The target was bacterial thioredoxin, a small protein that reduces disulfide bonds in other proteins.

Target sequence: MASDLISNANDTNFGAEVLSSDKPVLVDFWAVWCQPCKAVAPKVENIAKSYPDTLKVVKVDVDSSPKTAMAYNVRSIPTLLVFKKGQVVGQVIGNQDEAKIRAALAGYV

The site was a patch of loops and neighboring helices, with an exposed tryptophan and a methionine among charged side chains. The binder, a 69-residue miniprotein, began without a reliable placement on the target.

Starting sequence: NFMDRYDVRSEEDARRYAREVARRYFRRLRGRVRIGGIEYVLATEEEYYEGVLFYFRMRYLERLAREAQ

A model of the two together, with the target as the first chain:
Amino acid sequence: MASDLISNANDTNFGAEVLSSDKPVLVDFWAVWCQPCKAVAPKVENIAKSYPDTLKVVKVDVDSSPKTAMAYNVRSIPTLLVFKKGQVVGQVIGNQDEAKIRAALAGYV
Amino acid sequence: NFMDRYDVRSEEDARRYAREVARRYFRRLRGRVRIGGIEYVLATEEEYYEGVLFYFRMRYLERLAREAQ
């Protein structure tokens, strides 16, 4: 299932899960109260299935990980960030079409 | 943005003011709310409280980070 391809990160392990990754990482910032986050989730799952060997996909719950959200200026959700070698190289804010999320990954996956 | 007038300086402020906003406005807005530039359709007052709390929390954390410099 796509849940096996998507891991979770928090304030404690974000460095290890995202910043130290050898692969590009797509990070999905979400919360349980965020209805448009639910609309983004299946798009992120489809993307994770498309690149199981070349992309790491990670979710961060902003309610339990406020320091990570603040560190990357996440003031609204859903927000997707693309990391490469520990640096943010792409951003998608709001519930955008899957094609726009894939475009943010182009050249890295 | 009516939320900008709240002077949020701590987690206690964030929780207190977010609860006040949710109690005062949820029914009036019928769950169709705008937080941080994003429109939400929220089923419960508690969901609205959580969204406003996140917004207030990020505001005071950013302020604290700036003041620490």

All structures and shifts in binding came from computation, with nothing measured. Each mutant was built on the best design so far, the incumbent, and compared with it.

## Mutant 1: L61F

L61F brought a large predicted gain. The binder now had a credible pose, with F61, in its second helix, resting against target K67 and M70. A ring can cover methionine and the hydrocarbon stem of lysine, though with no earlier pose to compare, that explanation was tentative. This mutant became the incumbent.

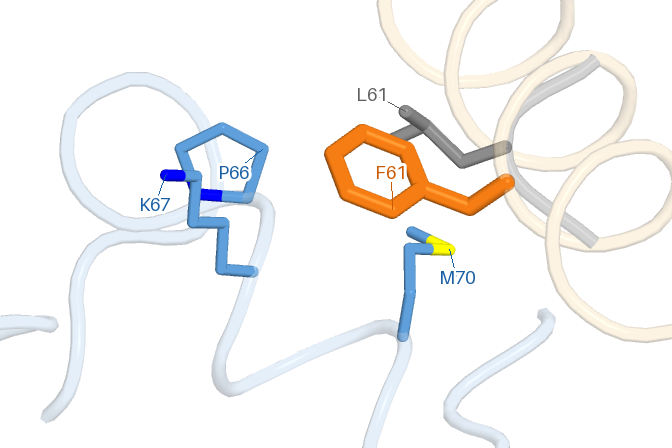
L61F beside target P66, K67 and M70, with the old side chain gray, the new one orange and target residues blue. Throughout, dashed lines are the polar contacts of just the one model drawn; a bond that most other predictions lack is treated as absent in the text.

## Mutant 2: I35E + R57N

I35E + R57N badly underperformed in silico, leaving no dependable pose. Binder I35, in the first strand, had only grazed target R75 and S76, while helical R57 had lain against target P66 and hydrogen-bonded to the D63 backbone. Asparagine may have been too short, but either change could have been responsible.

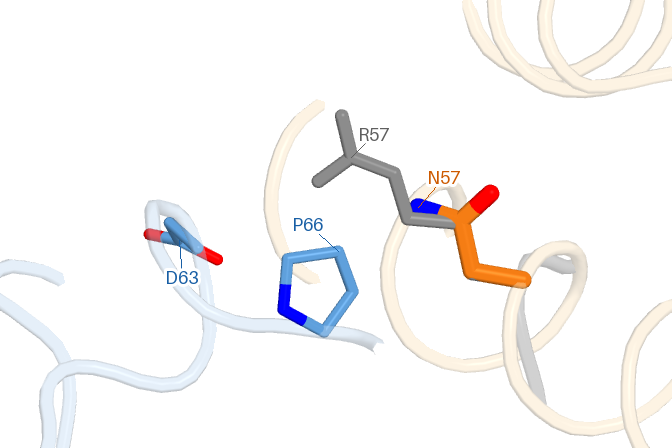
R57N laid onto the earlier pose, near target D63 and P66.

## Mutant 3: E47K

E47K made no appreciable predicted difference. Both side chains at this second-helix position leaned on target W33, suggesting that their hydrocarbon stems mattered more than their charges. Binder F54 lost touch with target S76, and the incumbent stayed.

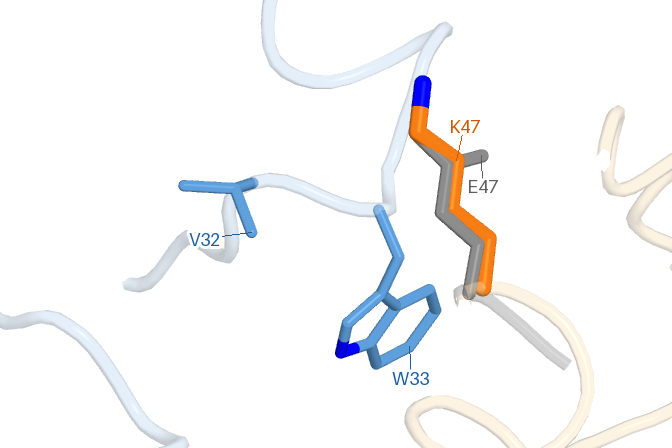
E47K near target V32 and W33.

## Mutant 4: F54M + E62D

A large predicted loss followed F54M + E62D, and the pose became uncertain. In the second helix, binder F54 had nestled among target W33, V62, M70, R75 and S76, while E62 formed a salt bridge with target R75. Losing the ring or shortening the acid could each have explained it.

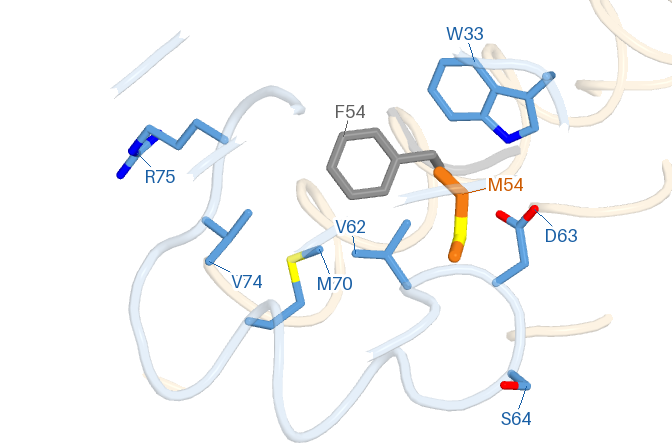
F54M laid onto the earlier pose, among target W33, V62, M70 and R75.

## Mutant 5: E47K + G51A

E47K + G51A outperformed the incumbent in silico, and both changes were kept. Binder G51 had scarcely reached target W33, whereas alanine set a methyl group against it. K47 still touched W33, though near the like charge of target K38, and binder F61 picked up target P66. Since E47K alone had been neutral, alanine probably supplied the benefit, filling a small gap and perhaps steadying the helix.

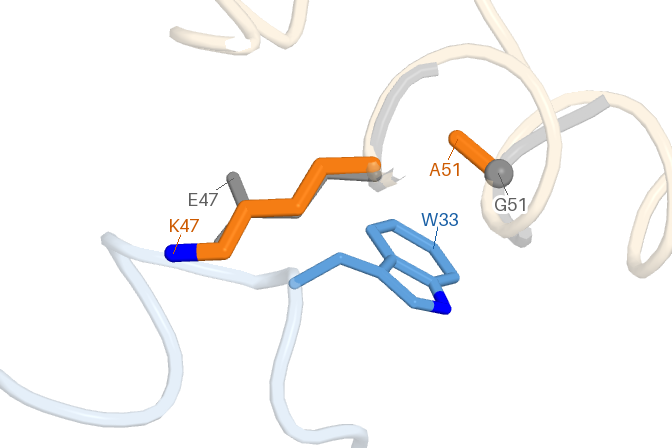
E47K + G51A beside target W33.

## Mutant 6: A51M + F54L

A51M + F54L produced a large predicted loss, with no trustworthy placement. Both binder positions had touched target W33, and F54 also met V62, R75 and S76. Methionine may have crowded a space suited to a methyl group, or leucine may have poorly replaced the ring.

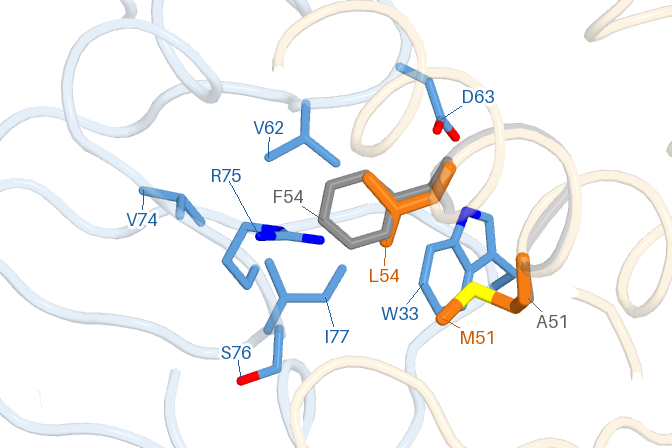
A51M + F54L laid onto the earlier pose, around target W33, V62 and R75.

## Mutant 7: F54I

F54I, on its own, severely underperformed in silico. The binder lost its defined pose, which had held F54 against target W33, V62, R75 and S76. Isoleucine is also hydrophobic, so the pocket apparently needed phenylalanine's size and flat shape as well.

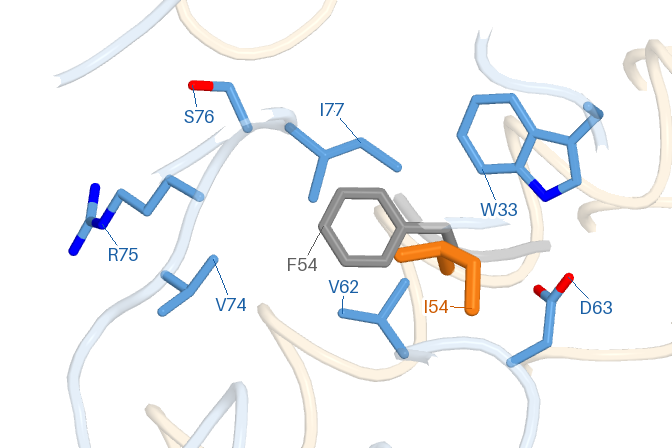
F54I among target W33, V62, R75 and S76.

## Mutant 8: Y40W + E62I

With Y40W + E62I came a large predicted loss and an unresolved pose. Binder Y40, in the second strand, had contacted target W33, P36 and I77 and hydrogen-bonded to the I77 backbone. Binder E62 had touched target M70 and paired with R75. Tryptophan is bulkier and lacks the hydroxyl, and isoleucine cannot form a salt bridge, so both were suspects.

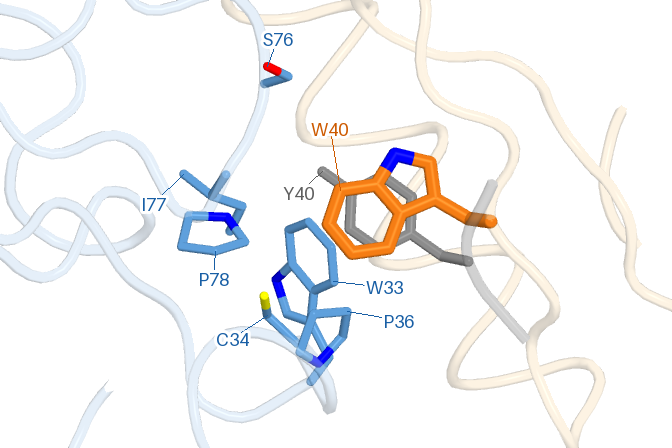
Y40W near target W33, P36 and I77.

## Mutant 9: F54M + E62Y

F54M + E62Y fell far short of the incumbent in silico, without a convincing placement. The binder gave up both the ring beside target W33 and the charge paired with target R75. Methionine again accompanied another change, so its own cost remained unknown.

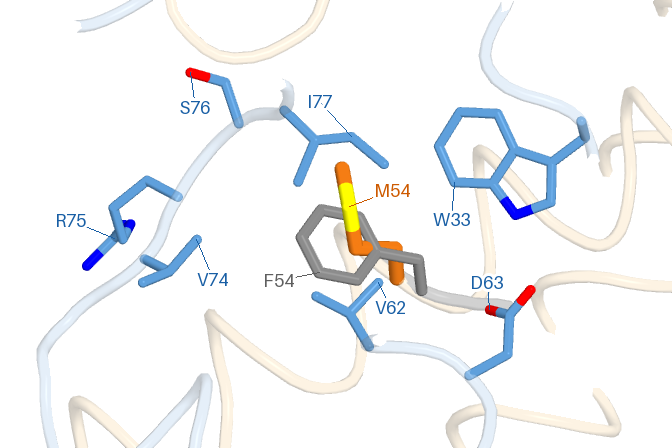
F54M among target W33, V62 and R75.

## Mutant 10: Y40L + E62D

For Y40L + E62D, the predicted loss was large and the pose unreliable. Leucine could not reproduce tyrosine's hydrogen bond to the target I77 backbone. Aspartate preserved the binder's negative charge, but perhaps lacked the reach to target R75.

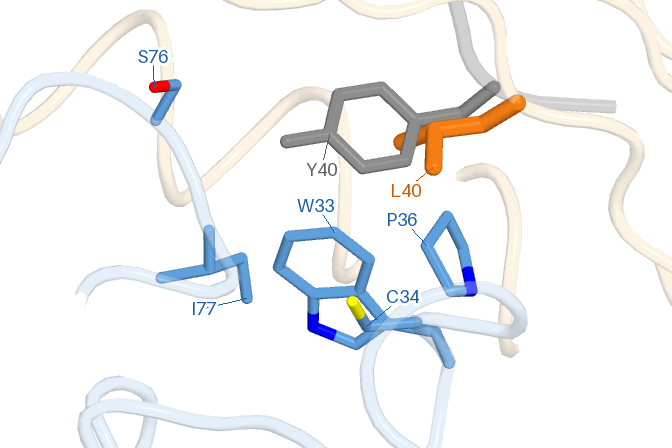
Y40L near target W33, P36 and I77.

## Mutant 11: A51Y + M58V

A51Y + M58V underperformed heavily in silico, and no clear pose emerged. Binder A51 had sat against target W33, while M58, further along the helix, stretched across target P66, A69 and M70. Tyrosine might have overfilled the first spot, or valine underfilled the second.

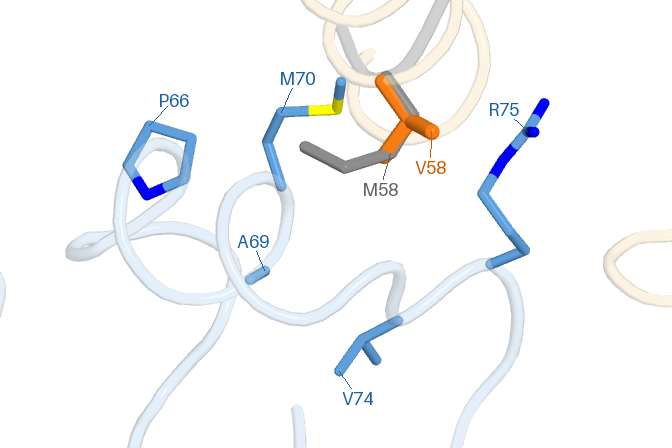
M58V laid onto the earlier pose, near target P66, A69 and M70.

## Mutant 12: E50I + F54E

E50I + F54E gave a large predicted loss, leaving the placement in doubt. Binder E50, in the second helix, had touched target W33 while sitting near the like-charged D63. Isoleucine removed that repulsion, but any benefit was probably swamped by putting an acid into the largely hydrophobic pocket of binder F54.

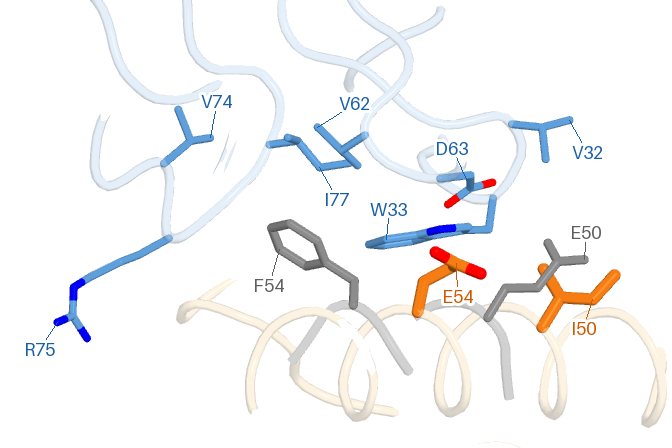
E50I + F54E near target W33, V62, D63 and R75.

## Mutant 13: F54I + F61W

F54I + F61W was another large predicted loss, again without a settled pose. Binder F61 had covered target P66 and M70. Because F54I alone had already undone the pose, this mutant said little about tryptophan at 61.

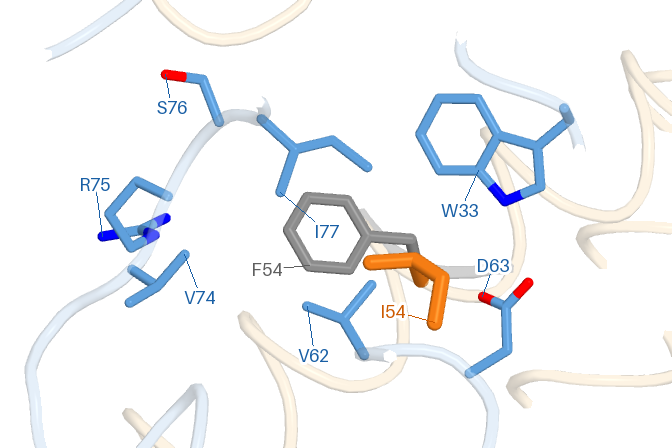
F54I laid onto the earlier pose, among target W33, V62 and R75.

## Mutant 14: Y40E + F54Y

In silico, Y40E + F54Y underperformed by a wide margin and could not be placed reliably. Glutamate removed the binder's ring from target W33, P36 and I77. Tyrosine kept a ring at 54 but added a hydroxyl, possibly awkward to bury near target V62. Their effects could not be separated.

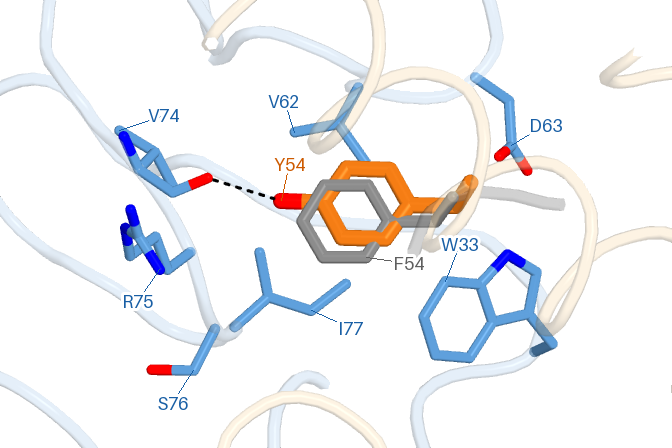
F54Y among target W33, V62, R75 and S76.

## Mutant 15: E50R + F61L

E50R + F61L delivered a predicted gain and became the incumbent. Binder R50 kept the contact with target W33 and replaced the repulsion from D63 with a salt bridge. Binder L61 touched target P66 and M70, as phenylalanine had, plus K67. The charge reversal was the likelier cause, although it was never tested alone. Leucine's return showed that position 61 did not need a ring in this improved setting.

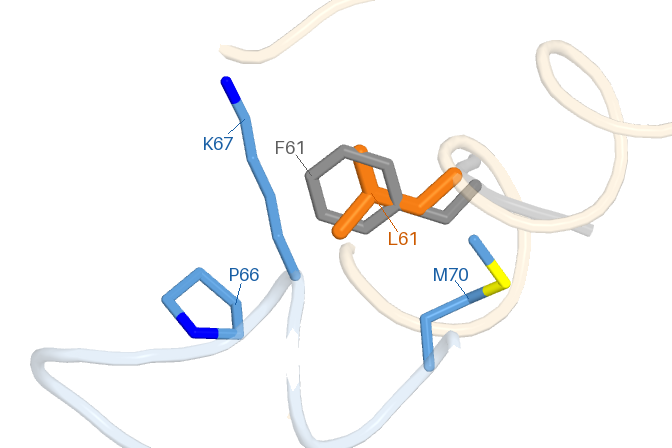
F61L beside target P66, K67 and M70.

## Mutant 16: F54Q + R57M

F54Q + R57M led to a large predicted loss, and the pose was no longer credible. Glutamine put a polar group where the binder's ring had met target W33 and V62. Methionine might still have covered target P66, but lacked arginine's hydrogen-bond donors for the D63 backbone. Either could have hurt.

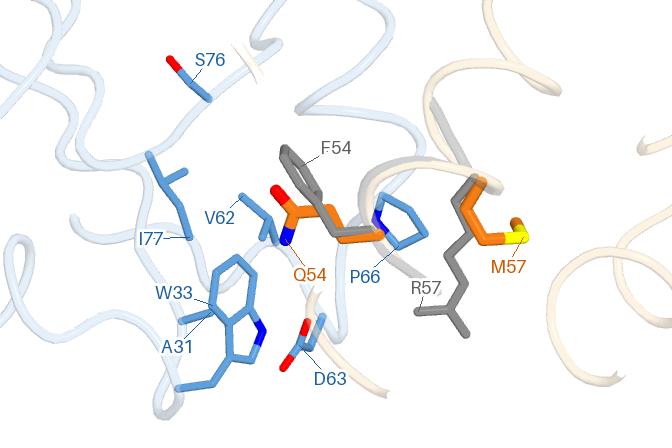
F54Q + R57M laid onto the earlier pose, near target W33, V62, D63 and P66.

## Mutant 17: I38H

I38H left predicted binding essentially level. In the binder's second strand, histidine kept isoleucine's contact with target S76 and added a hydrogen bond to it. That bond may merely have replaced one to water, and the change was not retained.

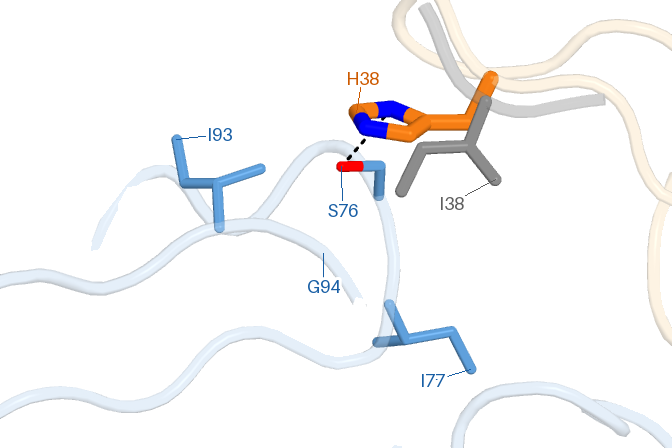
I38H near target S76, I77, I93 and G94.

## What the predictions favored

The best design was mutant 15, which far outperformed the start in silico and had a confidently modelled interface. It differed from the start by E47K + E50R + G51A, with leucine restored at 61.

Final sequence: NFMDRYDVRSEEDARRYAREVARRYFRRLRGRVRIGGIEYVLATEEKYYRAVLFYFRMRYLERLAREAQ

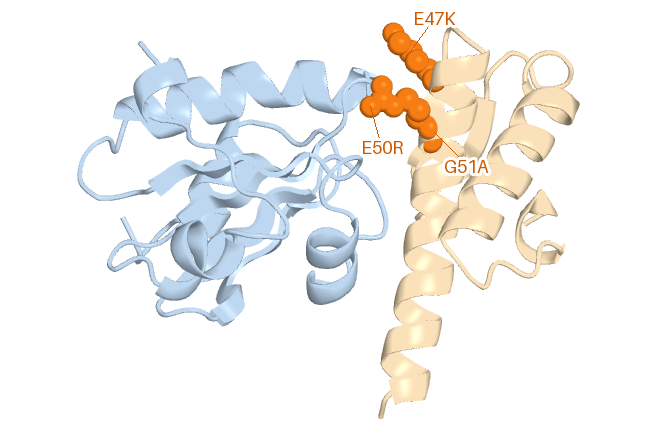
The final complex, with the target pale blue, the binder pale orange and side chains differing from the start as orange spheres.

The predictions favored a binder that surrounded target W33, using Y40, L42, K47, R50, A51 and F54. Phenylalanine at 54 had the strongest support: every mutant replacing it lost its pose, though only isoleucine was tested alone. Alanine suited 51 better than glycine, and tyrosine at 40 offered both a ring and a hydrogen bond to the target I77 backbone.

Over target P66 and M70, the favored design laid hydrophobic M58 and L61, with A65 also touching M70. Long charged side chains completed the interface: binder R50 paired with target D63, R57 bonded to that residue's backbone, and E62 paired with target R75. Binder positions 38 and 47 tolerated the alternatives tried.

Above all, the predictions argued against removing the ring at binder position 54. More tentatively, since the evidence came from paired changes, they disfavored bulk at 51, an acid at 50, replacing Y40 or E62, and shortening R57 or M58.